Designing a small helical binder for an Anaerobacillus phosphoesterase

A protein surface made mostly of loops poses an awkward chemical problem. Its charged side chains and exposed backbone groups are comfortable in water, and a binder must compensate each one that it buries while still finding nonpolar surface to rest on. The target here, a phosphoesterase from Anaerobacillus, presented such a site to a 63-residue minibinder. All structures were computed, and every effect on binding was a prediction drawn from the modelled interface, with nothing measured.

Target sequence: MKVLIISDSHGLQEELFQVFQRHEQEVEIIIHCGDSELPKRSFSAYENLLIVKGNCDYDPEFKDEIQTTISGLNIFLVHGHMHNVKTSAVRLSYQAEELGANLVCFGHTHVAVTFQENGVLYVNPGSFRMPRKRFERSYAIVEYEGKTATVMYYDHLGNEISDLKSSFILV

Starting binder: MTAKEIYERFISQLSEDDPNYEKFWDALERPGILDTAEEYVAFMEKFMKENVGEEALEAFMAQ

Structure prediction before any mutation:
Amino acid sequence: MKVLIISDSHGLQEELFQVFQRHEQEVEIIIHCGDSELPKRSFSAYENLLIVKGNCDYDPEFKDEIQTTISGLNIFLVHGHMHNVKTSAVRLSYQAEELGANLVCFGHTHVAVTFQENGVLYVNPGSFRMPRKRFERSYAIVEYEGKTATVMYYDHLGNEISDLKSSFILV
Amino acid sequence: MTAKEIYERFISQLSEDDPNYEKFWDALERPGILDTAEEYVAFMEKFMKENVGEEALEAFMAQ
């Protein structure tokens, strides 16, 4: 099964929906980690979308965090601005442990990064509008089969960013 | 050196302790969408001229 993860799109709409349409037949769900700067109604056509509120979002209908289970994978989705993720992942990891999460999707830092800690996979897809530490406007797809998670990153045009690809065992 | 390599070298030298670290990232949020390594290098050059100095930019580019 596959999950698309995108974040920090900061008002982009047409290009964001092009990514959704590009992969909608491929992925089980689309996850947006916040700072869309669009009203929730802009996403009404997307039933397979989970989206959270970031620090730049004003619409009160967005949830601050979401927990879900897909194909046995416990997913925790949060923007990260209330978890101090620019400073460290400690608060985020504490909550992930409490929730029994296998995959944590977050944003806010605009830095594309994947790491595993204490059996939990953490994925930041970077910023779709304003990347930091790299120039690629990016999103990620996690493929989960058996106990293996493979994380692949793509630029806004759908070209793979191959040096960011990684694989992890989730036990 | 390619534009990608120039930009990656700049980013690698911009430590979180540098007073220009947050200035650079804050300034990057203002100019609409940048798509190519060449556009990022052009932005970096403008930032350095305005906030660090032309002599520093020349020294960096000469590396």

The starting binder could not be placed on the target with confidence. Each mutant was made from the best design so far and compared with it. All substitutions were in the binder.

Mutant 1. Thr36 to Ala: predicted binding deteriorated relative to the starting design. The substitution removed a hydroxyl and a methyl group from a binder loop. Neither version had a reliable docking position, so no contact could explain the decline, and Thr36 stayed.

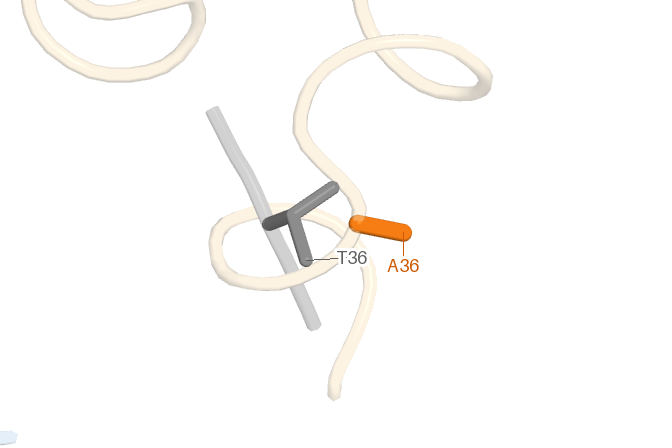
Thr36 to Ala, with the old binder laid onto the new pose and the old side chain gray and the new one orange; target residues, blue in the close-ups, are too distant to be drawn here. The close-ups each come from a single predicted structure, whose polar contacts are dashed; the discussion ignores those that don't recur across predictions.

Mutant 2. With Ala37 changed to Pro in the third helix, predicted affinity was roughly maintained. Proline restricts the backbone and lacks an amide hydrogen, but the binder's placement was uncertain with either residue, so the tie revealed little about this position. Ala37 was retained.

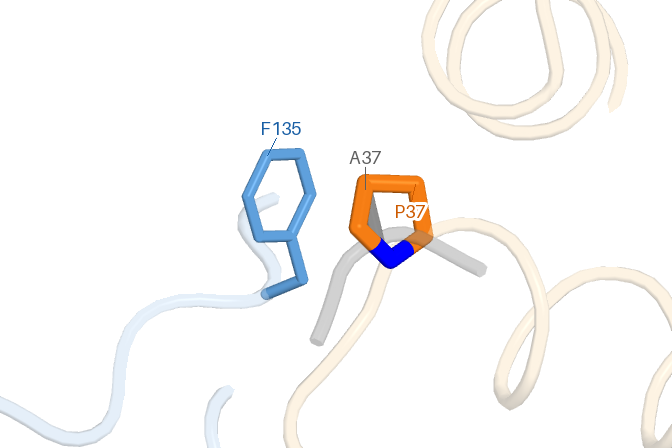
Ala37 to Pro, shown with the target's Phe135.

Mutant 3. Given Trp25 to Tyr, binding was expected to improve. The binder now had a credible pose, in which Tyr25, on the second helix, lay against the target's Arg132 and hydrogen-bonded to the backbone of Lys133. Tyrosine plausibly suited this spot because its ring can cover part of an arginine while its hydroxyl reaches a peptide group. This became the best design so far.

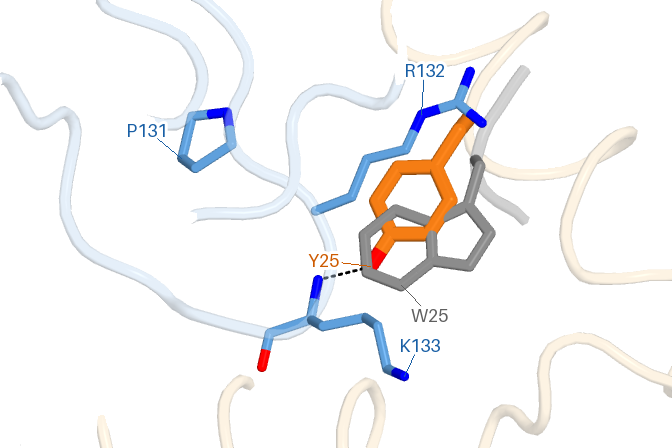
Trp25 to Tyr, shown with the target's Pro131, Arg132 and Lys133.

Mutant 4. When Tyr25 was changed to Gln, predicted affinity fell sharply. The pose in which tyrosine had engaged the target's Arg132 and Lys133 gave way to an uncertain one. Glutamine can form hydrogen bonds but has no aromatic face, which suggested that polarity alone was insufficient here. Tyr25 stayed.

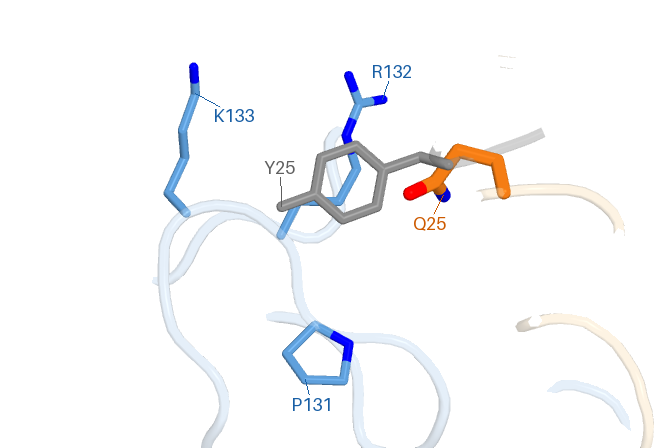
Tyr25 to Gln, shown with the target's Pro131, Arg132 and Lys133.

Mutant 5. Following Glu22 to Asp together with Tyr25 to Trp, the modelled complex showed impaired binding and could no longer be positioned reliably. Glu22, on the second helix, had formed salt bridges with the target's Lys86 and Arg132. Aspartate keeps the charge with a shorter reach, while tryptophan lacks the hydroxyl of Tyr25. Either could have contributed, and neither was kept.

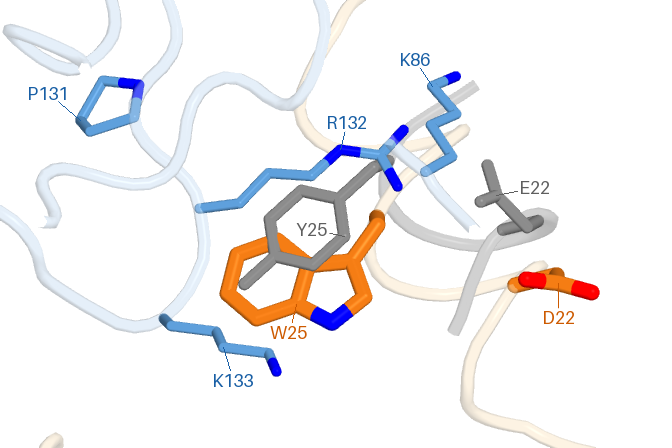
Glu22 to Asp and Tyr25 to Trp, shown with the target's Lys86, Pro131, Arg132 and Lys133.

Mutant 6. Gly32 to Ile: computed binding deteriorated greatly against the best design so far. This loop glycine had only grazed the target's Arg129, and with isoleucine the docking became uncertain. A branched side chain may have crowded the interface or denied the loop a conformation that glycine allows. Gly32 was retained.

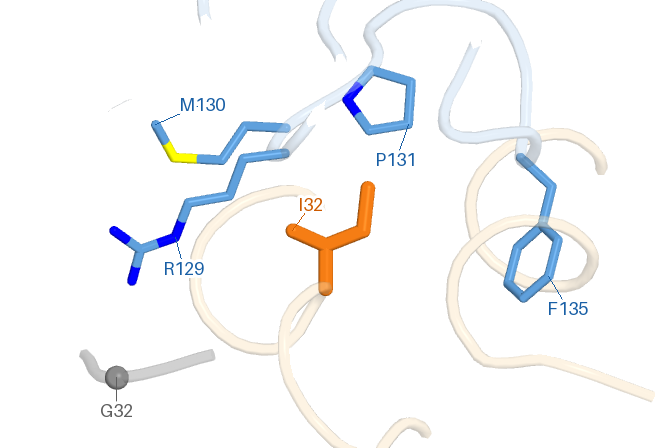
Gly32 to Ile, with the mutant laid onto the earlier design's pose, beside the target's Arg129, Met130, Pro131 and Phe135.

Mutant 7. The next substitution was Tyr40 to Arg, and predicted affinity improved greatly. Tyr40, on the third helix, had rested against the target's Phe135. Arginine preserved that contact and added a hydrogen bond to the same residue's backbone, a double role that its long chain and guanidinium tip probably made possible. Elsewhere, binder Lys4 gained a salt bridge with target Glu136, while binder Ile33 and Asp35 met target Arg137 through packing and a salt bridge respectively. The whole interface seemed to have settled more closely, and Arg40 was carried forward.

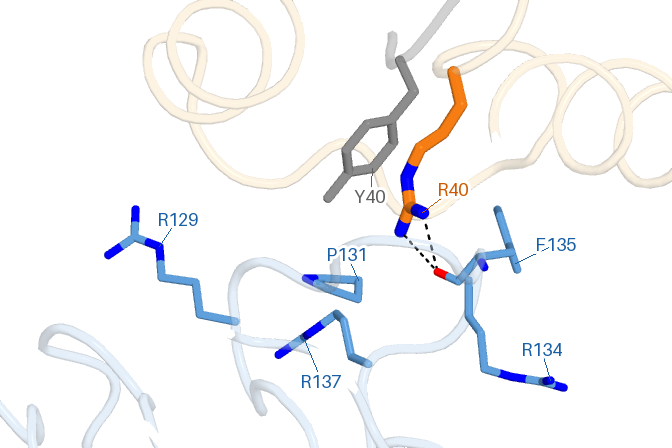
Tyr40 to Arg, shown with the target's Arg129, Pro131, Arg134, Phe135 and Arg137.

Mutant 8. Given Tyr7 to Phe and Tyr25 to Asp, binding was expected to be much diminished. Tyr7, on the first helix, had leaned on the target's Phe135, and Tyr25 on Arg132, but the mutant had no dependable pose. The lost ring at position 25 was the likelier cause, given the earlier glutamine result, although Phe7 was never tested alone. Both tyrosines stayed.

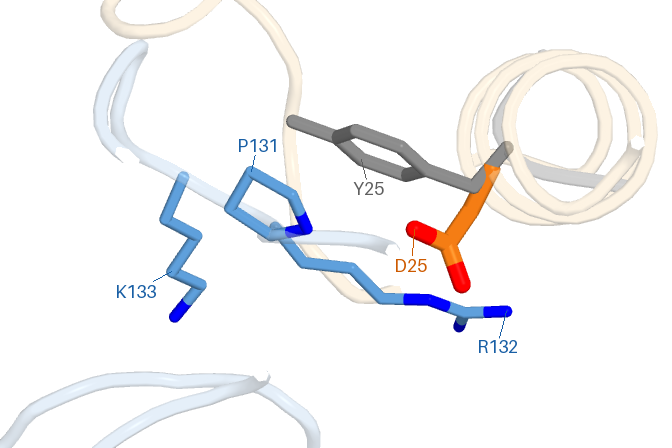
Tyr25 to Asp, with the mutant laid onto the earlier design's pose, beside the target's Pro131, Arg132 and Lys133.

Mutant 9. With Tyr25 changed to Trp and Arg30 to Lys, affinity was predicted to decrease. Tryptophan lay against the target's Arg132 and Lys133 but lacked the backbone hydrogen bond, and position 30 made no lasting target contact in either form. Binder Glu8 gained a hydrogen bond to the Phe135 backbone, whereas binder Glu16 lost its packing on Lys133 and Asp26 its salt bridge with Arg132. The contacts pointed toward position 25 without isolating it, and the pair was dropped.

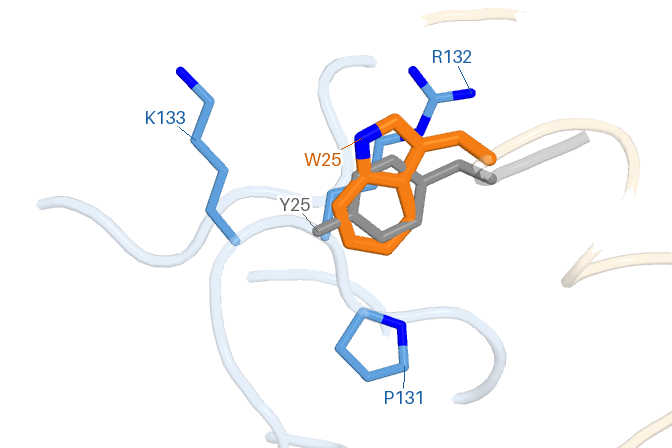
Tyr25 to Trp, shown with the target's Pro131, Arg132 and Lys133.

Mutant 10. Following Glu29 to Val on the second helix, the complex showed weaker predicted binding. Valine still touched the target's Met130 but could not reproduce the glutamate's salt bridge with Arg132. The bridges from binder Glu16 and Asp26 to target Lys133 and Arg132 also disappeared, although Glu8 again bonded to the Phe135 backbone. Valine apparently offered too little in exchange for the charge, so Glu29 stayed.

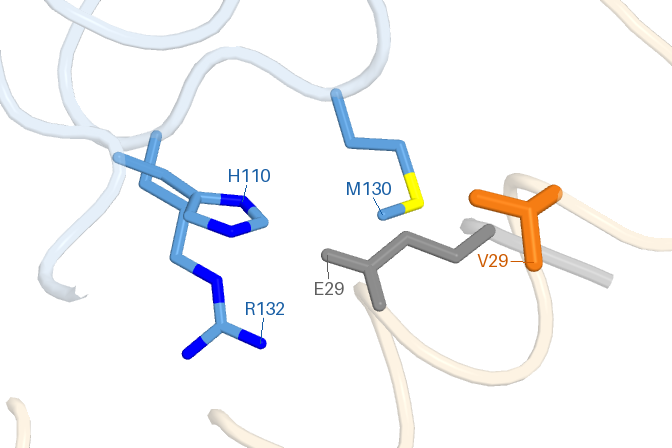
Glu29 to Val, shown with the target's His110, Met130 and Arg132.

Mutant 11. Ile33 to Leu: predicted binding held about steady. Isoleucine, in the loop after the second helix, had packed against the target's Leu12, Arg129 and Arg137. Leucine kept the arginines but lost Leu12, and binder Asp35 came near the like charge of target Glu15. Neither shift seemed to cost much, but with no gain Ile33 was retained.

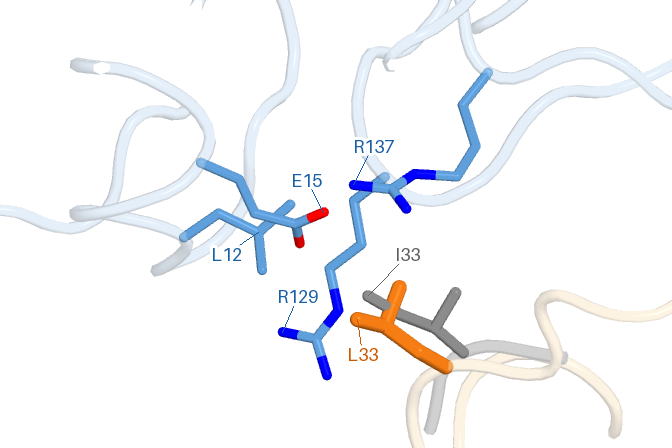
Ile33 to Leu, shown with the target's Leu12, Glu15, Arg129 and Arg137.

Mutant 12. This mutant combined Ile11 to Val with Glu29 to Trp, and predicted affinity improved. On the first helix, valine kept contact with the target's Lys133 but lost Arg134. Tryptophan gave up the Arg132 salt bridge and spread across Met130 and Pro131, while binder Tyr21 gained packing on Arg132. The broad indole may have repaid the lost charge as valine at position 29 had not, though the two substitutions were never separated. Both were carried forward.

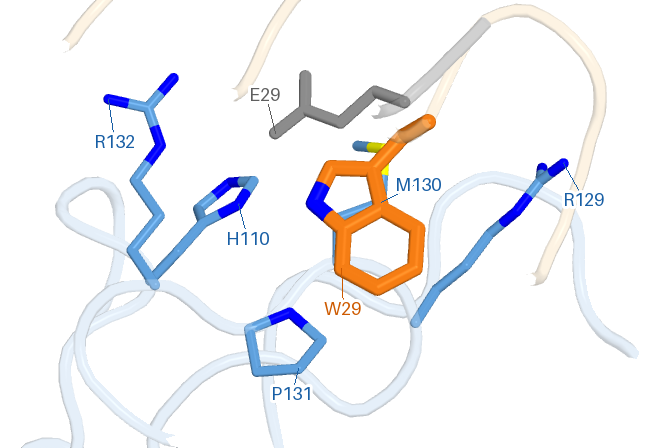
Glu29 to Trp, shown with the target's His110, Arg129, Met130, Pro131 and Arg132.

Mutant 13. Given Ile33 to Phe, binding was expected to be essentially unaltered. The ring met the same target residues as isoleucine, namely Leu12, Arg129 and Arg137. This patch appeared to accept nonpolar side chains of different shapes without rewarding extra size, and Ile33 stayed.

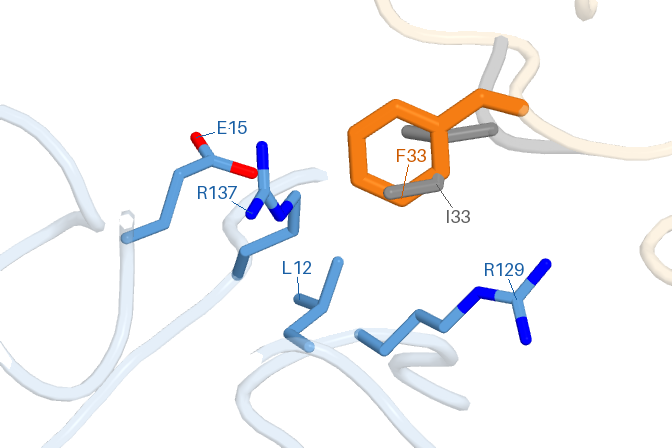
Ile33 to Phe, shown with the target's Leu12, Glu15, Arg129 and Arg137.

Mutant 14. When Ile33 was changed to Leu and Lys46 to Glu, predicted affinity stayed about where it was. Leucine again held the target's Arg129 and Arg137 while letting go of Leu12. Position 46, on the third helix, had no persistent target contact with either charge, which probably explained why the reversal went unnoticed. Neither substitution was adopted.

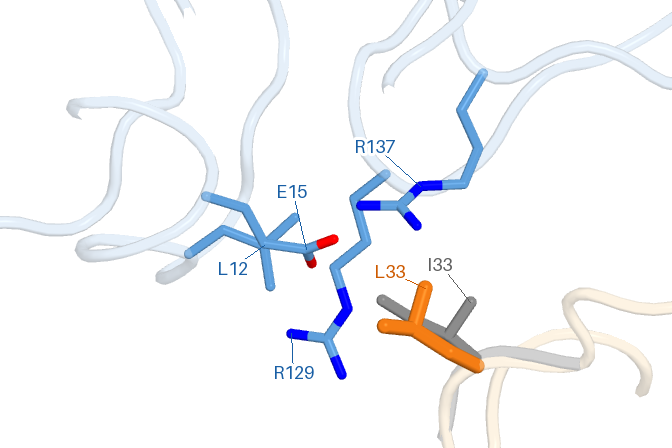
Ile33 to Leu, shown with the target's Leu12, Glu15, Arg129 and Arg137.

Mutant 15. Following Tyr25 to Trp, this time alone, the modelled complex showed impaired binding. The indole packed against the target's Arg132 and Lys133, but the hydrogen bond to the Lys133 backbone was gone. Binder Glu16 and Tyr21 lost their packing on Lys133 and Arg132 respectively, although Trp29 gained a hydrogen bond to the Pro131 backbone. Tyrosine's size and hydroxyl seemed the better match, and it stayed.

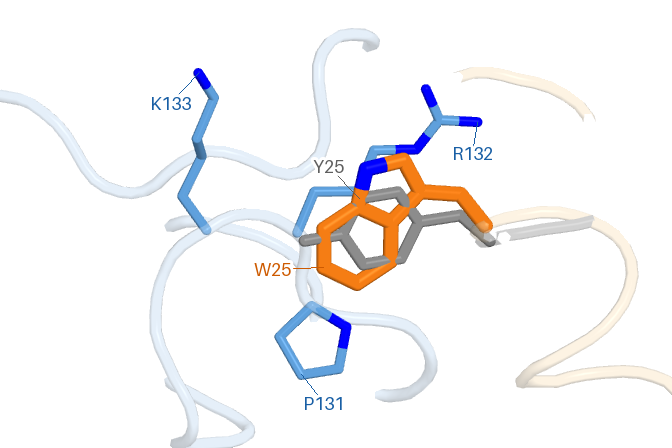
Tyr25 to Trp, shown with the target's Pro131, Arg132 and Lys133.

Mutant 16. Glu8 to Tyr with Glu16 to Lys: predicted binding deteriorated. Glu8, on the first helix, had touched the target's Phe135 while lying near the like charge of Glu136. Tyrosine packed against Arg134 and Phe135 and hydrogen-bonded to Glu136 and the Phe135 backbone, and binder Trp29 bonded to the Pro131 backbone. However, loop residue 16 traded its packing and salt bridge with target Lys133 for a hydrogen bond to the Lys86 backbone, and binder Tyr21 also lost Lys133. Placing a positive charge near this basic stretch may have outweighed the gains, but the pair left that unresolved and was discarded.

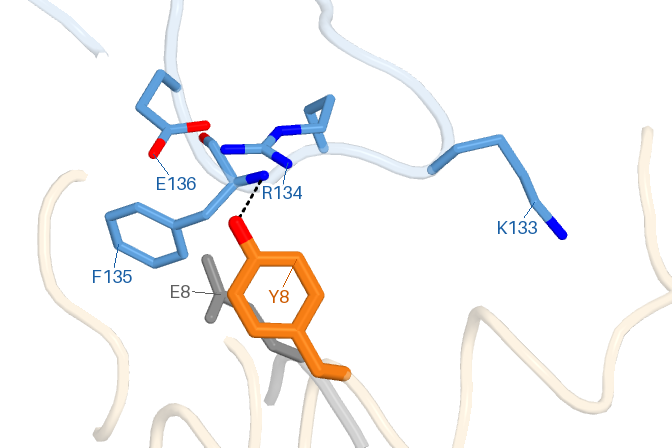
Glu8 to Tyr, shown with the target's Lys133, Arg134, Phe135 and Glu136.

Mutant 17. With Glu8 changed to Asn, predicted affinity improved. The neutral amide removed the like-charge pairing with the target's Glu136 and replaced packing on Phe135 with a hydrogen bond to its backbone. Binder Lys4 now packed against Glu136 and Val11 against Arg134, although Glu16 lost its packing on Lys133. Relief of repulsion probably helped the first helix to seat itself, and Asn8 was carried forward.

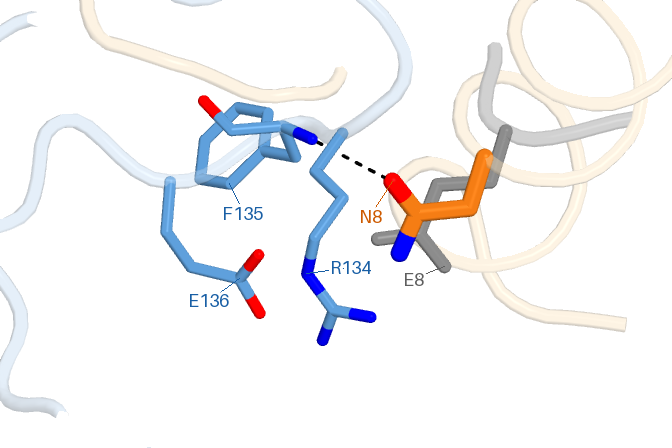
Glu8 to Asn, shown with the target's Arg134, Phe135 and Glu136.

Mutant 18. Given Lys4 to Leu on the first helix, binding was expected to change little. Leucine kept the contact with the target's Phe135 but lost both the packing and the salt bridge with Glu136. That ion pair may have been worth little, as is common when water competes for both charges. Lys4 was retained.

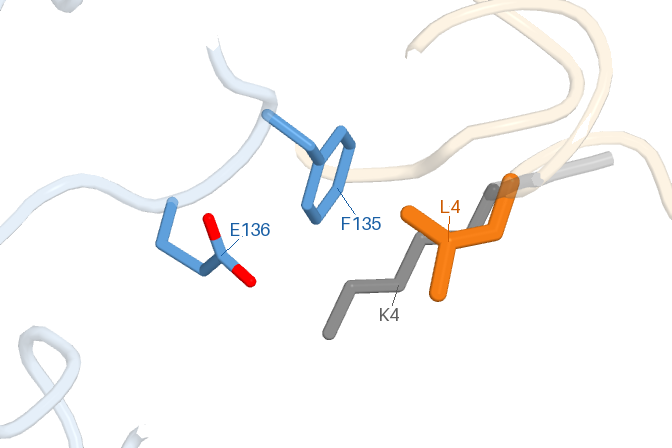
Lys4 to Leu, shown with the target's Phe135 and Glu136.

Mutant 19. When Ala37 was changed to Glu, predicted affinity dropped steeply. The alanine methyl had sat against the target's Phe135, and with glutamate no trustworthy pose remained. A longer, charged side chain probably could not be accommodated against that nonpolar ring, so Ala37 stayed.

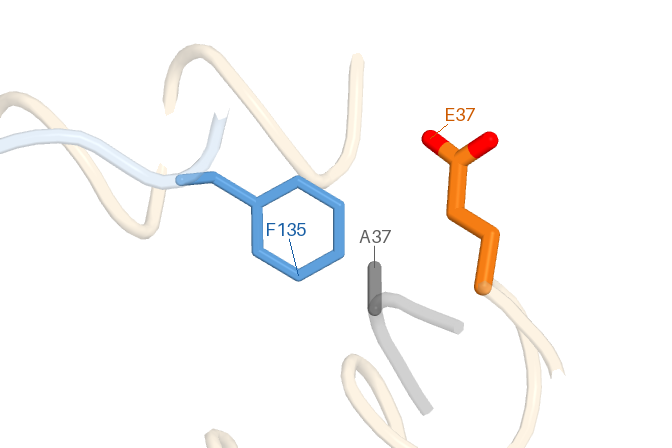
Ala37 to Glu, shown with the target's Phe135.

The best design overall was mutant 17, which carried Glu8 to Asn, Ile11 to Val, Trp25 to Tyr, Glu29 to Trp and Tyr40 to Arg. It had a confidently modelled interface and far better predicted binding than the starting design.

Final binder: MTAKEIYNRFVSQLSEDDPNYEKFYDALWRPGILDTAEERVAFMEKFMKENVGEEALEAFMAQ

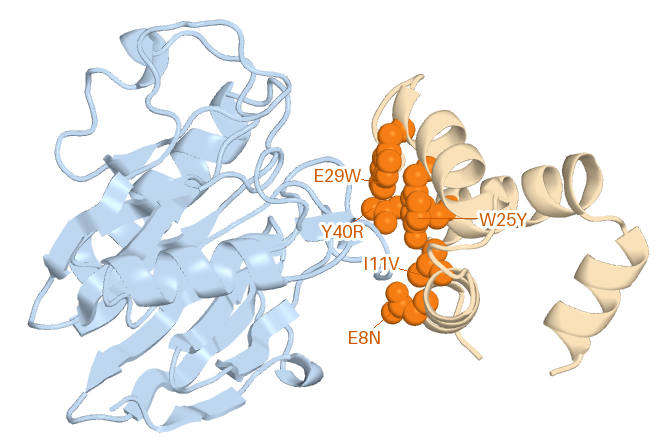
The whole final complex, with the target pale blue, the binder pale orange and the side chains that differ from the start as orange spheres.

The predictions favored a binder that gripped the target loop from Arg129 to Arg137 by both its side chains and its backbone. Around the target's Phe135, they favored Arg40 for combined packing and hydrogen bonding, a small nonpolar Ala37 and a neutral Asn8, with Tyr7 and Lys4 completing the enclosure. At the target's Arg132 and Lys133, they favored Tyr25 over every alternative tried, supported by packing from Tyr21 and Val11 and a salt bridge from Glu22. Trp29 covered Met130 and Pro131 and bonded to the Pro131 backbone, though its benefit was seen only together with Val11. Near the target's Arg137, Asp35 supplied a countercharge and position 33 accepted Ile, Leu or Phe, while the charges at binder positions 4 and 46 seemed to matter little.

The predictions argued against losing the ring or enlarging it at binder position 25, adding branched bulk at Gly32, putting valine at position 29, and placing an acid against the target's Phe135 or beside its Glu136.